The target was PTS sugar transporter subunit IIA from Lactobacillaceae.

Target sequence: MKDYETRDNLFRSICNELENKHVIKKNFVEQLEEREKVSSTAFGRVAIPHSLQMDALKTQGYIALSPKGIKWGDNENEVNLVFLLAVNKNNKSSYRNIFDDLSQIAVDPKNIVLLIHTKTYKEFIDKLASLL

Starting nanobody, numbered sequentially along the chain: QVQLQESGGGLVQAGGSLRLSCAASGTSIGSLLSGWYRQAPGKEREFVATIFRLGLPNYADSVKGRFTISRDNAKNTVYLQMNSLKPEDTAVYYCAVEDFSGLLRFYWGQGTQVTVSS

Predicted complex (target, then binder):
């Protein structure tokens, strides 16, 4: 797991990885920043960055966990859990259920603490399911 | 066919109060995010206040302590209580809703004018 200090560092790192995997087009970072300029996608310790263009090559979510917290923008929330979503408008979104589940459990900060200490994607998904 | 209808704008003296309402149909104000934005003459549209699905609000620094966002999920309506109004608050205020019911959609209202006189 990389340690991210700021939203910009996180966006750059994740988008490099997703571009290398042919999930996103160039300029996806700019689309994320454009959406954040409208208003922050962070709520409490969780953020859900996404683009409104929905023109990714594949629909895919990316989960980043930061126990230390990520400064989300200039001086806003510190987030511990980021669910970044790339959307292809021609694919059915398989991530709607995860977003709904995260929204439900994020009300209790204790749930966020349990999730941020998982080490693998499978461990994260199993923990998320147990909290429902 | 999503419709966002703003109301409650008008002319008010500095120091006064207004309450804006945004009634939504065809989309849910509680799906992801709803909020208020404003555009003054000659300026870009700017964020004022948002409220996420969980009821957590965010405010622009320029309105913190003076404006309060709230919602009524049963009426599918979001509100902006604006107190201690200043001439700098003069703008067209837009309601917006971001919905994640299948795809991500961001909807804008038509706007309501708020004018604050000295």
């Amino acid at each position: 797991m990389k340690d991210y200090e700021t939203r910009d560092n996180l966006f750059r790192s994740i988008c490099n990885e997703l571009e290398n995997k042919h999930v996103i087009k160039k300029n996806f970072v700019e689309q994320l920043e454009e959406r954040e300029k409208v208003s922050s996608t962070a709520f409490g310790r969780v953020a859900i960055p996404h683009s409104l263009q929905m023109d990714a090559l594949k629909t895919q979510g990316y989960i980043a966990l930061s126990p230390k917290g990520i400064k989300w923008g200039d001086n806003e929330n510190e987030v511990n859990l980021v669910f970044l979503l790339a959307v292809n408008k021609n694919n059915k979104s398989s991530y709607r259920n995860i977003f709904d589940d995260l929204s439900q459990i994020a009300v209790d900060p204790k749930n966020i603490v349990l999730l941020i200490h998982t080490k693998t994607y499978k461990e994260f998904i199993d923990k998320l399911a147990s909290l429902l | 066919q999503v419709q966002l209808q703003e109301s409650g704008g008008g002319l008010v003296q500095a120091g006064g109060s207004l309450r804006l309402s945004c009634a939504a149909s065809g989309t849910s104000i509680g799906s992801l995010l709803s909020g208020w934005y404003r555009q003054a003459p000659g300026k870009e549209r700017e964020f004022v206040a948002t409220i996420f699905r969980l009821g957590l609000p965010n405010y622009a620094d320029s309105v913190k302590g003076r404006f309060t966002i709230s919602r009524d999920n049963a009426k599918n309506t979001v509100y902006l209580q604006m107190n201690s109004l200043k001439p700098e608050d003069t703008a067209v205020y837009y309601c917006a809703v971001e919905d994640f019911s299948g795809l991500l959609r961001f909807y804008w209202g038509q706007g309501t004018q708020v004018t604050v006189s000295s």

All structures and effects on binding were computed rather than measured.

## Step 1: L103A

With L103A in place, the nanobody was predicted to bind worse than the starting design. Leu103 in CDR3 had rested against target Met54 and Lys89, whereas alanine only grazed Met54, probably too short to cover that surface.

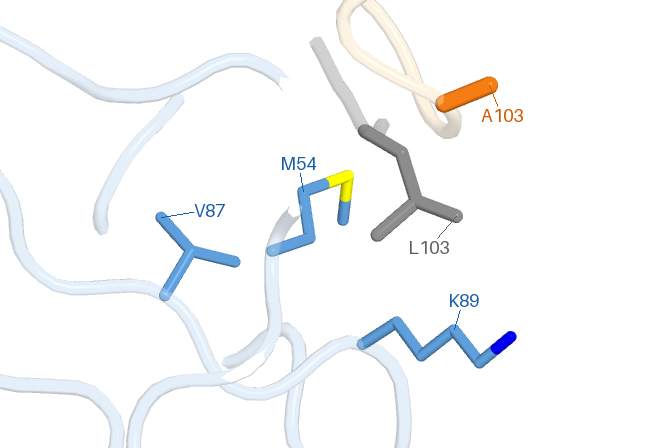
L103A beside target Met54 and Lys89, with the old side chain gray, the new one orange and target residues blue. Dashes in these pictures mark polar contacts in a single prediction; the description keeps to bonds found in a majority of the models.

## Step 2: F100L and L104V

The calculation placed F100L with L104V below the starting design. In CDR3, residue 100 exchanged target Leu85 and Phe99 for Met54 and Tyr95, while residue 104 left His50 for Leu52 and Met54. The whole nanobody shifted, losing framework contacts with target Val38 and Ser39. Neither swap could be blamed alone.

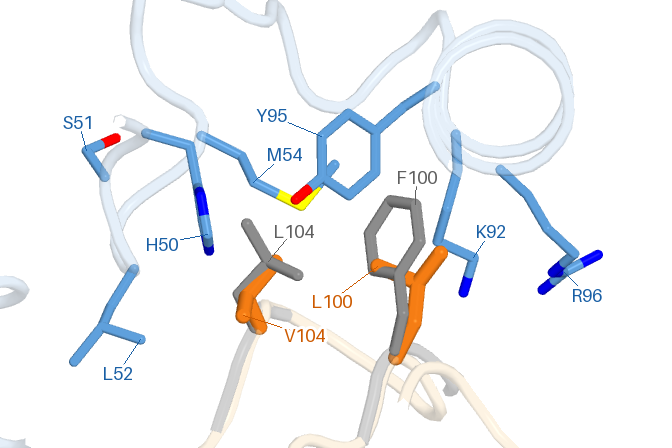
F100L and L104V near target His50, Met54 and Tyr95, with the old binder laid onto the new pose.

## Step 3: L54Y and L104I

Once L54Y and L104I were made, binding was expected to be better, and both were kept. In CDR2, Tyr54 retained target Ser103 and traded Val107 for Gln104, a polar neighbour that may suit tyrosine. Ile104 held target His50 and added Met54. Either swap could have supplied the gain.

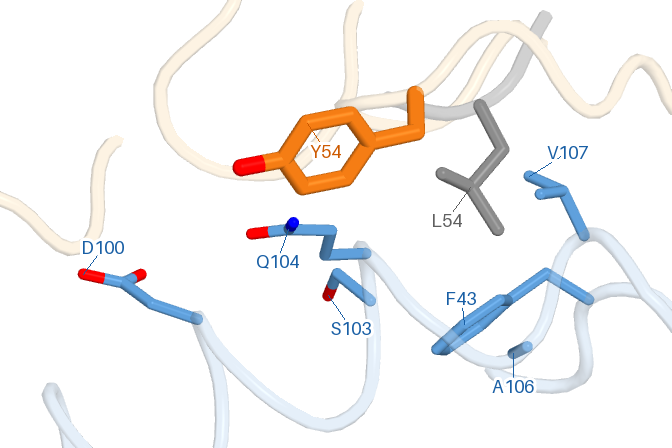
L54Y beside target Ser103, Gln104 and Val107.

## Step 4: L33I

L33I appeared to raise the predicted affinity and was carried forward. Leu33 in CDR1 had only brushed target Arg35 and Ser39, but isoleucine settled against Phe43 and Ile48. Branching closer to the backbone presumably directed the same bulk toward this hydrophobic patch.

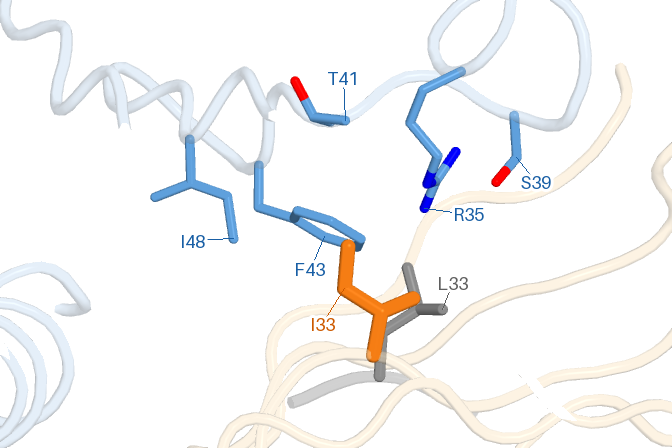
L33I with target Arg35, Ser39, Phe43 and Ile48.

## Step 5: R105F

With R105F, modelled binding came out about equal to the best design so far, so arginine stayed. Both side chains at this CDR3 position lay against target Met54, and the ring found no new partner.

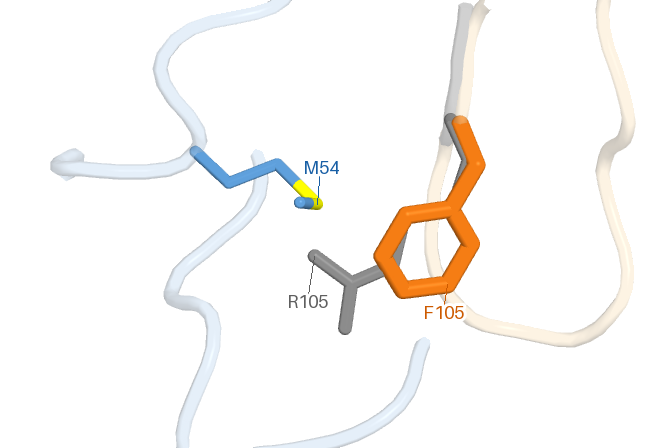
R105F next to target Met54.

## Step 6: F106Y

Carrying F106Y, the nanobody was predicted to bind worse. Either ring at this CDR3 position touched target Val38 and Leu52, so the contacts did not explain the loss. The added hydroxyl may have been costly to bury among nonpolar groups.

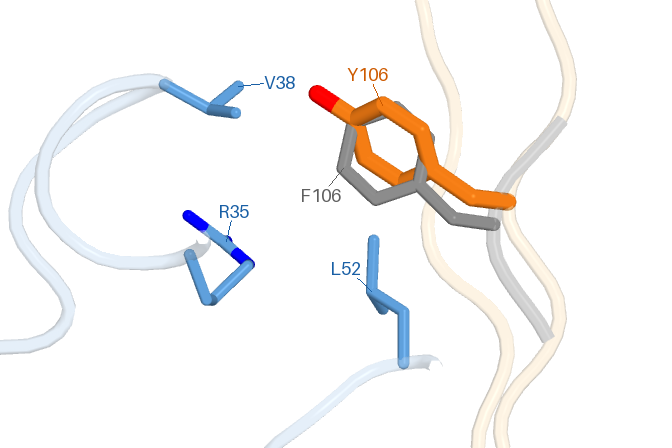
F106Y beside target Val38 and Leu52.

## Step 7: F52L and I104R

The prediction put F52L with I104R level with the best design so far, and the pair was set aside. In CDR2, Leu52 kept target Phe43 and Ser103 but released Ile48 and Phe99. Arg104 found no stable partner where isoleucine had met target His50 and Leu85. The swaps might have been neutral or might have cancelled.

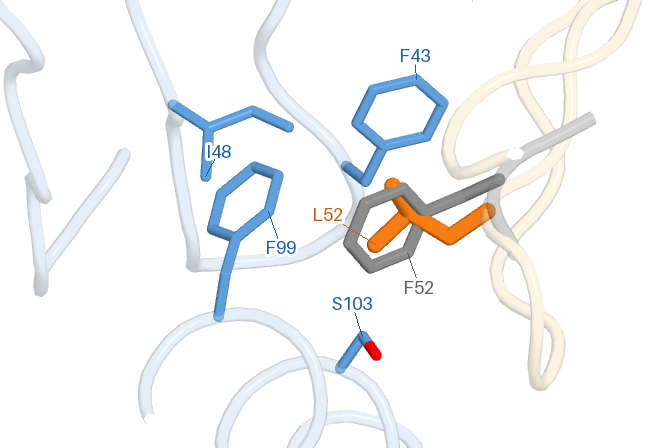
F52L among target Phe43, Ile48, Phe99 and Ser103.

## Step 8: L56V

After L56V, binding was expected to be poorer. Valine at this CDR2 position still reached target Phe43 and Val107, but binder Thr50 lost Phe43, and binder Phe52 and Arg53 lost target Phe99. The shorter side chain may have changed how the loop sat.

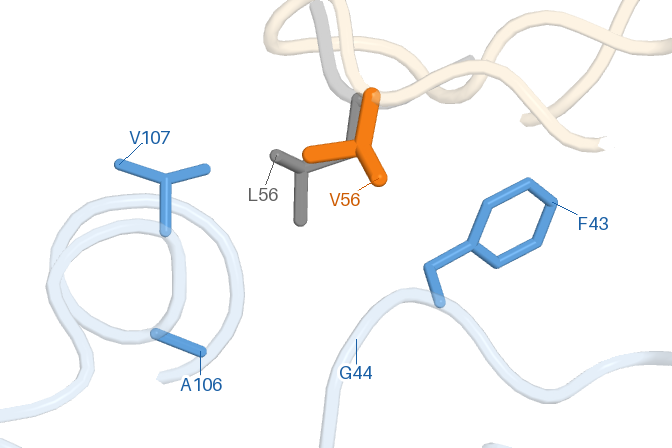
L56V beside target Phe43 and Val107.

## Step 9: F52D

F52D left the predicted affinity far lower. Binder Phe52 had nestled among target Phe43, Ile48, Phe99 and Ser103, a largely hydrophobic site that would probably bury a carboxylate poorly. The variant could not be placed reliably, so its contacts were unknown.

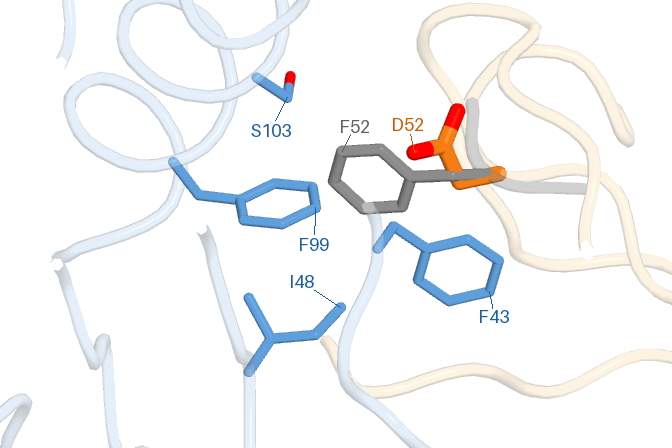
F52D laid onto the earlier design's pose, near target Phe43, Ile48 and Phe99.

## Step 10: S31N and N58G

With S31N and N58G, computed binding came out far weaker than for the best design so far, and no convincing complex emerged. Ser31 in CDR1 had merely skimmed target Arg96 and Phe99, whereas Asn58 in CDR2 had hydrogen-bonded to the target's Ala42 backbone and touched Phe43. Losing Asn58 seemed the likelier cause, though neither swap was tested alone.

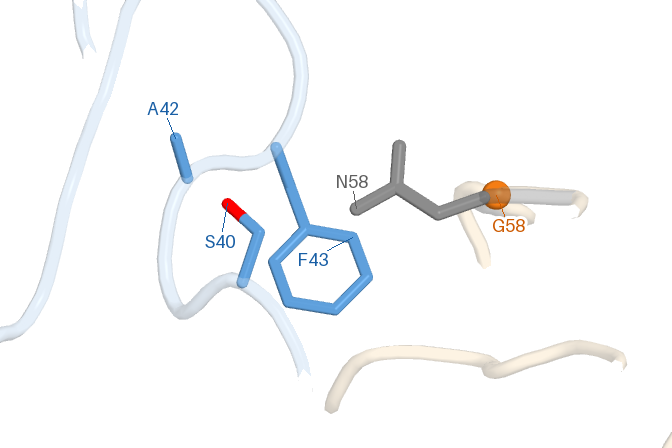
N58G laid onto the earlier design's pose, near target Ala42 and Phe43.

## Step 11: T50P

The calculation placed T50P far below the best design so far. Thr50 in CDR2 had leaned on target Phe43, which proline hardly reached. Framework Tyr37 and Phe47 also lost target Val38 and Ser39, respectively, suggesting that proline distorted the supporting strand.

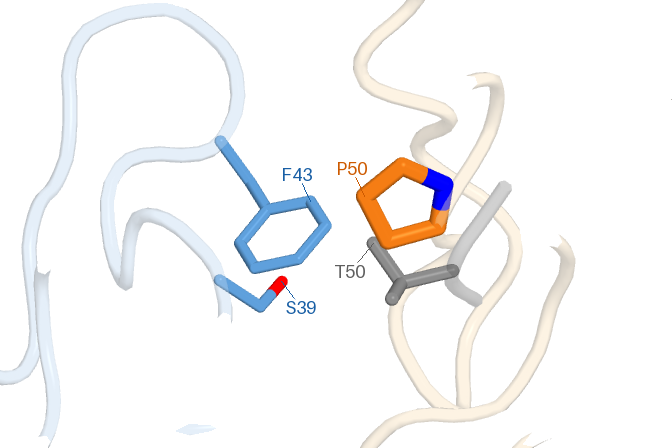
T50P beside target Ser39 and Phe43.

## Step 12: R105N

Once R105N was made, binding was expected to be comparable, and the swap was not kept. Asparagine nearly lost the contact with target Met54, which suggested that binder Arg105 contributed little through it.

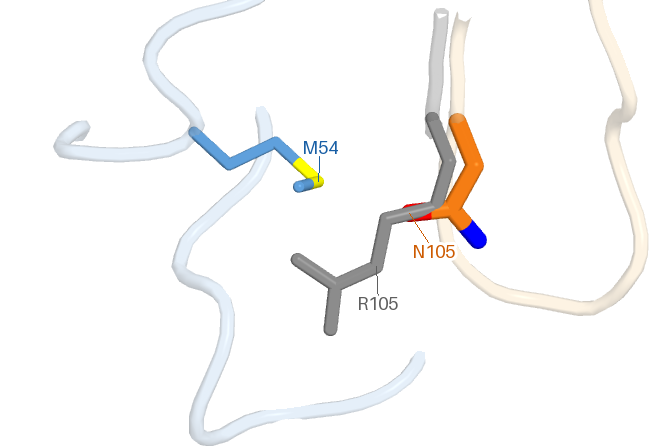
R105N next to target Met54.

## Step 13: E98K

E98K seemed to lower the predicted affinity greatly, leaving no trustworthy placement of the nanobody. Glu98 in CDR3 had formed a salt bridge with target Arg35 and a hydrogen bond to His50. Lysine presumably turned the attraction to Arg35 into repulsion.

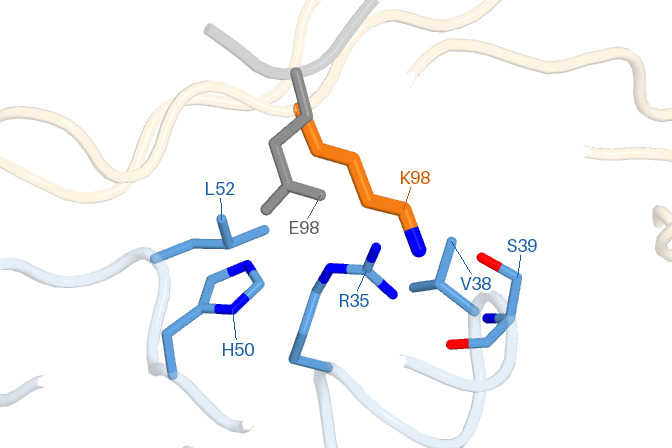
E98K laid onto the earlier design's pose, near target Arg35 and His50.

## Step 14: F100E

With F100E, modelled binding came out far weaker than for the best design so far. Glutamate kept a backbone hydrogen bond to target Arg96 and added a salt bridge to it, but gave up the ring's packing against Leu85, Ser93, Arg96 and Phe99. The ion pair apparently could not repay that lost burial.

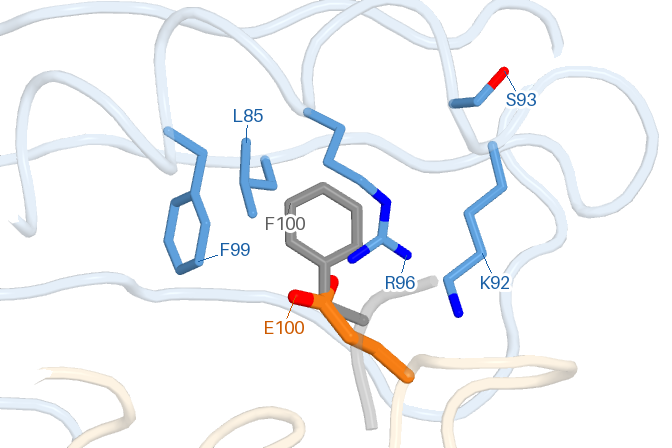
F100E with target Leu85, Arg96 and Phe99.

## Step 15: T50I and R53I

With T50I and R53I in place, the nanobody was predicted to bind far worse. In CDR2, residue 50 moved from target Phe43 to Ser39, and Ile53 forfeited arginine's salt bridge with target Asp100. Binder Ile33 and Phe52 also lost hydrophobic contacts. The missing bridge may have mattered, but the two swaps were not separated.

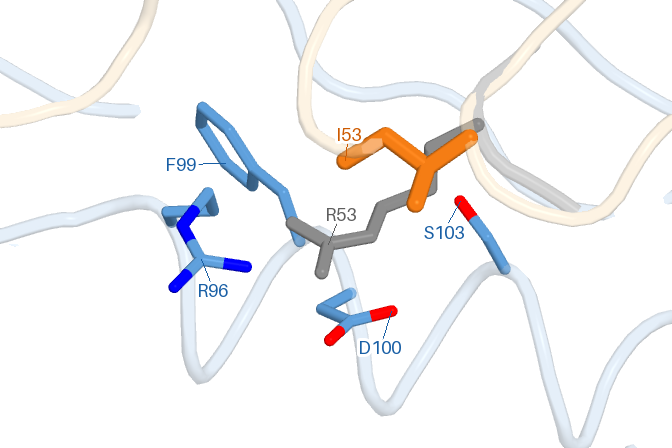
R53I near target Arg96, Asp100 and Ser103.

## Step 16: F52L

The prediction put F52L alone above the best design so far, and it was adopted. Leucine again kept target Phe43 and Ser103 while releasing Ile48 and Phe99. Meanwhile binder Tyr54, Leu56 and Phe100 gained target Asp100, Ala106 and His50, respectively, so the smaller side chain may have let the interface settle. In hindsight, I104R had probably cancelled this benefit in step 7.

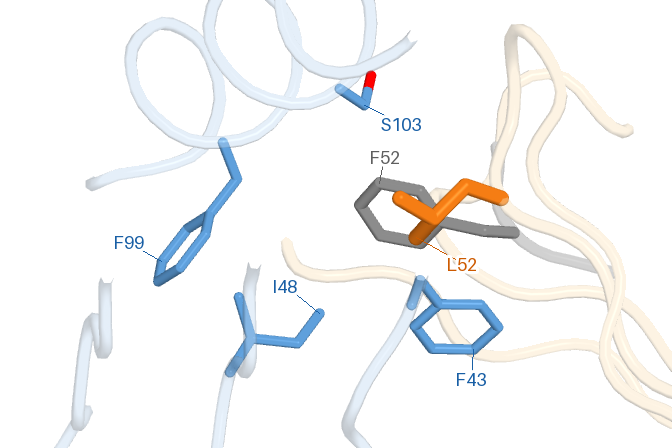
F52L with target Phe43, Ile48, Phe99 and Ser103.

## Step 17: I29L

After I29L, binding was expected to be similar, so isoleucine remained. Neither side chain at this CDR1 position made lasting contact with the target, and the contacts that changed elsewhere had no evident net effect.

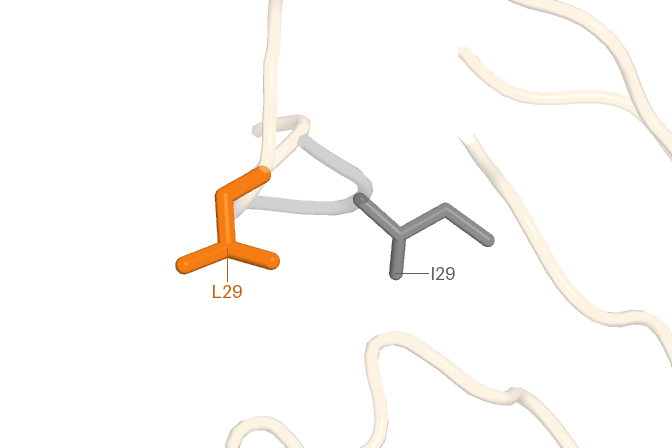
I29L, with no target residue close enough to be drawn.

## Step 18: L103F

L103F seemed to leave the predicted affinity where it was, and leucine was retained. The ring preserved contact with target Met54 and Lys89 and added Lys92. Taken with the alanine result, this suggested that leucine already supplied enough bulk.

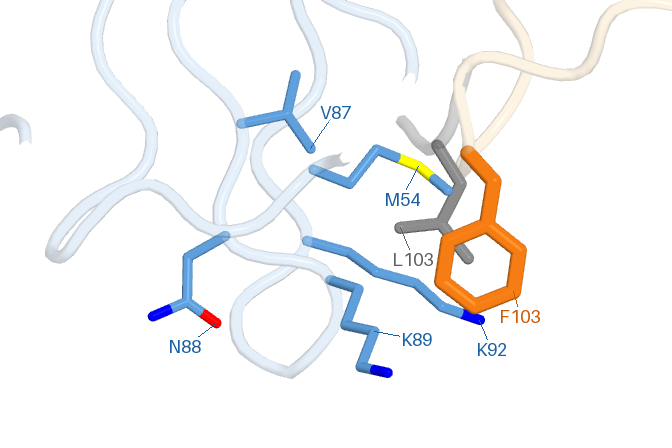
L103F beside target Met54, Lys89 and Lys92.

## The final design

The best design overall came from step 16 and carried L33I, F52L, L54Y and L104I. It was predicted to bind far better than the start, with a confidently modelled interface.

Final sequence: QVQLQESGGGLVQAGGSLRLSCAASGTSIGSLISGWYRQAPGKEREFVATILRYGLPNYADSVKGRFTISRDNAKNTVYLQMNSLKPEDTAVYYCAVEDFSGLIRFYWGQGTQVTVSS

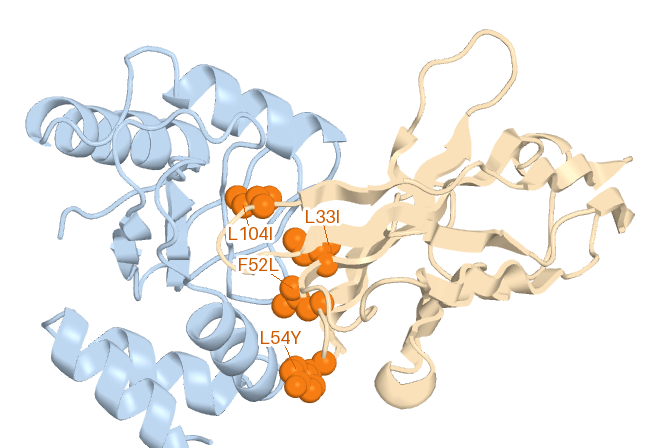
The final complex, with the target pale blue, the binder pale orange and side chains that differ from the start as orange spheres.

## What this target wants

The predictions favored aliphatic side chains around target Phe43, supplied by binder Ile33, Leu52 and Leu56, with Thr50 alongside. Shape seemed to matter, since isoleucine beat leucine at 33, while leucine beat phenylalanine at 52 and valine at 56. In CDR3 they favored Phe100 against target Leu85 and Phe99, Phe106 against target Val38 and Leu52, and leucine or phenylalanine at 103. Binder Tyr54 and Ile104 were favored as a pair.

The preferred designs also kept polar anchors, with binder Glu98 meeting target Arg35 and His50, binder Arg53 and Tyr54 meeting target Asp100, and binder Tyr37 and Asn58 bonding to target Ser39 and the Ala42 backbone, respectively.

The predictions argued most strongly against acidic residues at binder positions 52 and 100, lysine at 98, proline at 50, and the paired swaps that removed Arg53 or Asn58. Binder positions 29 and 105 tolerated the swaps tried but offered no predicted gain.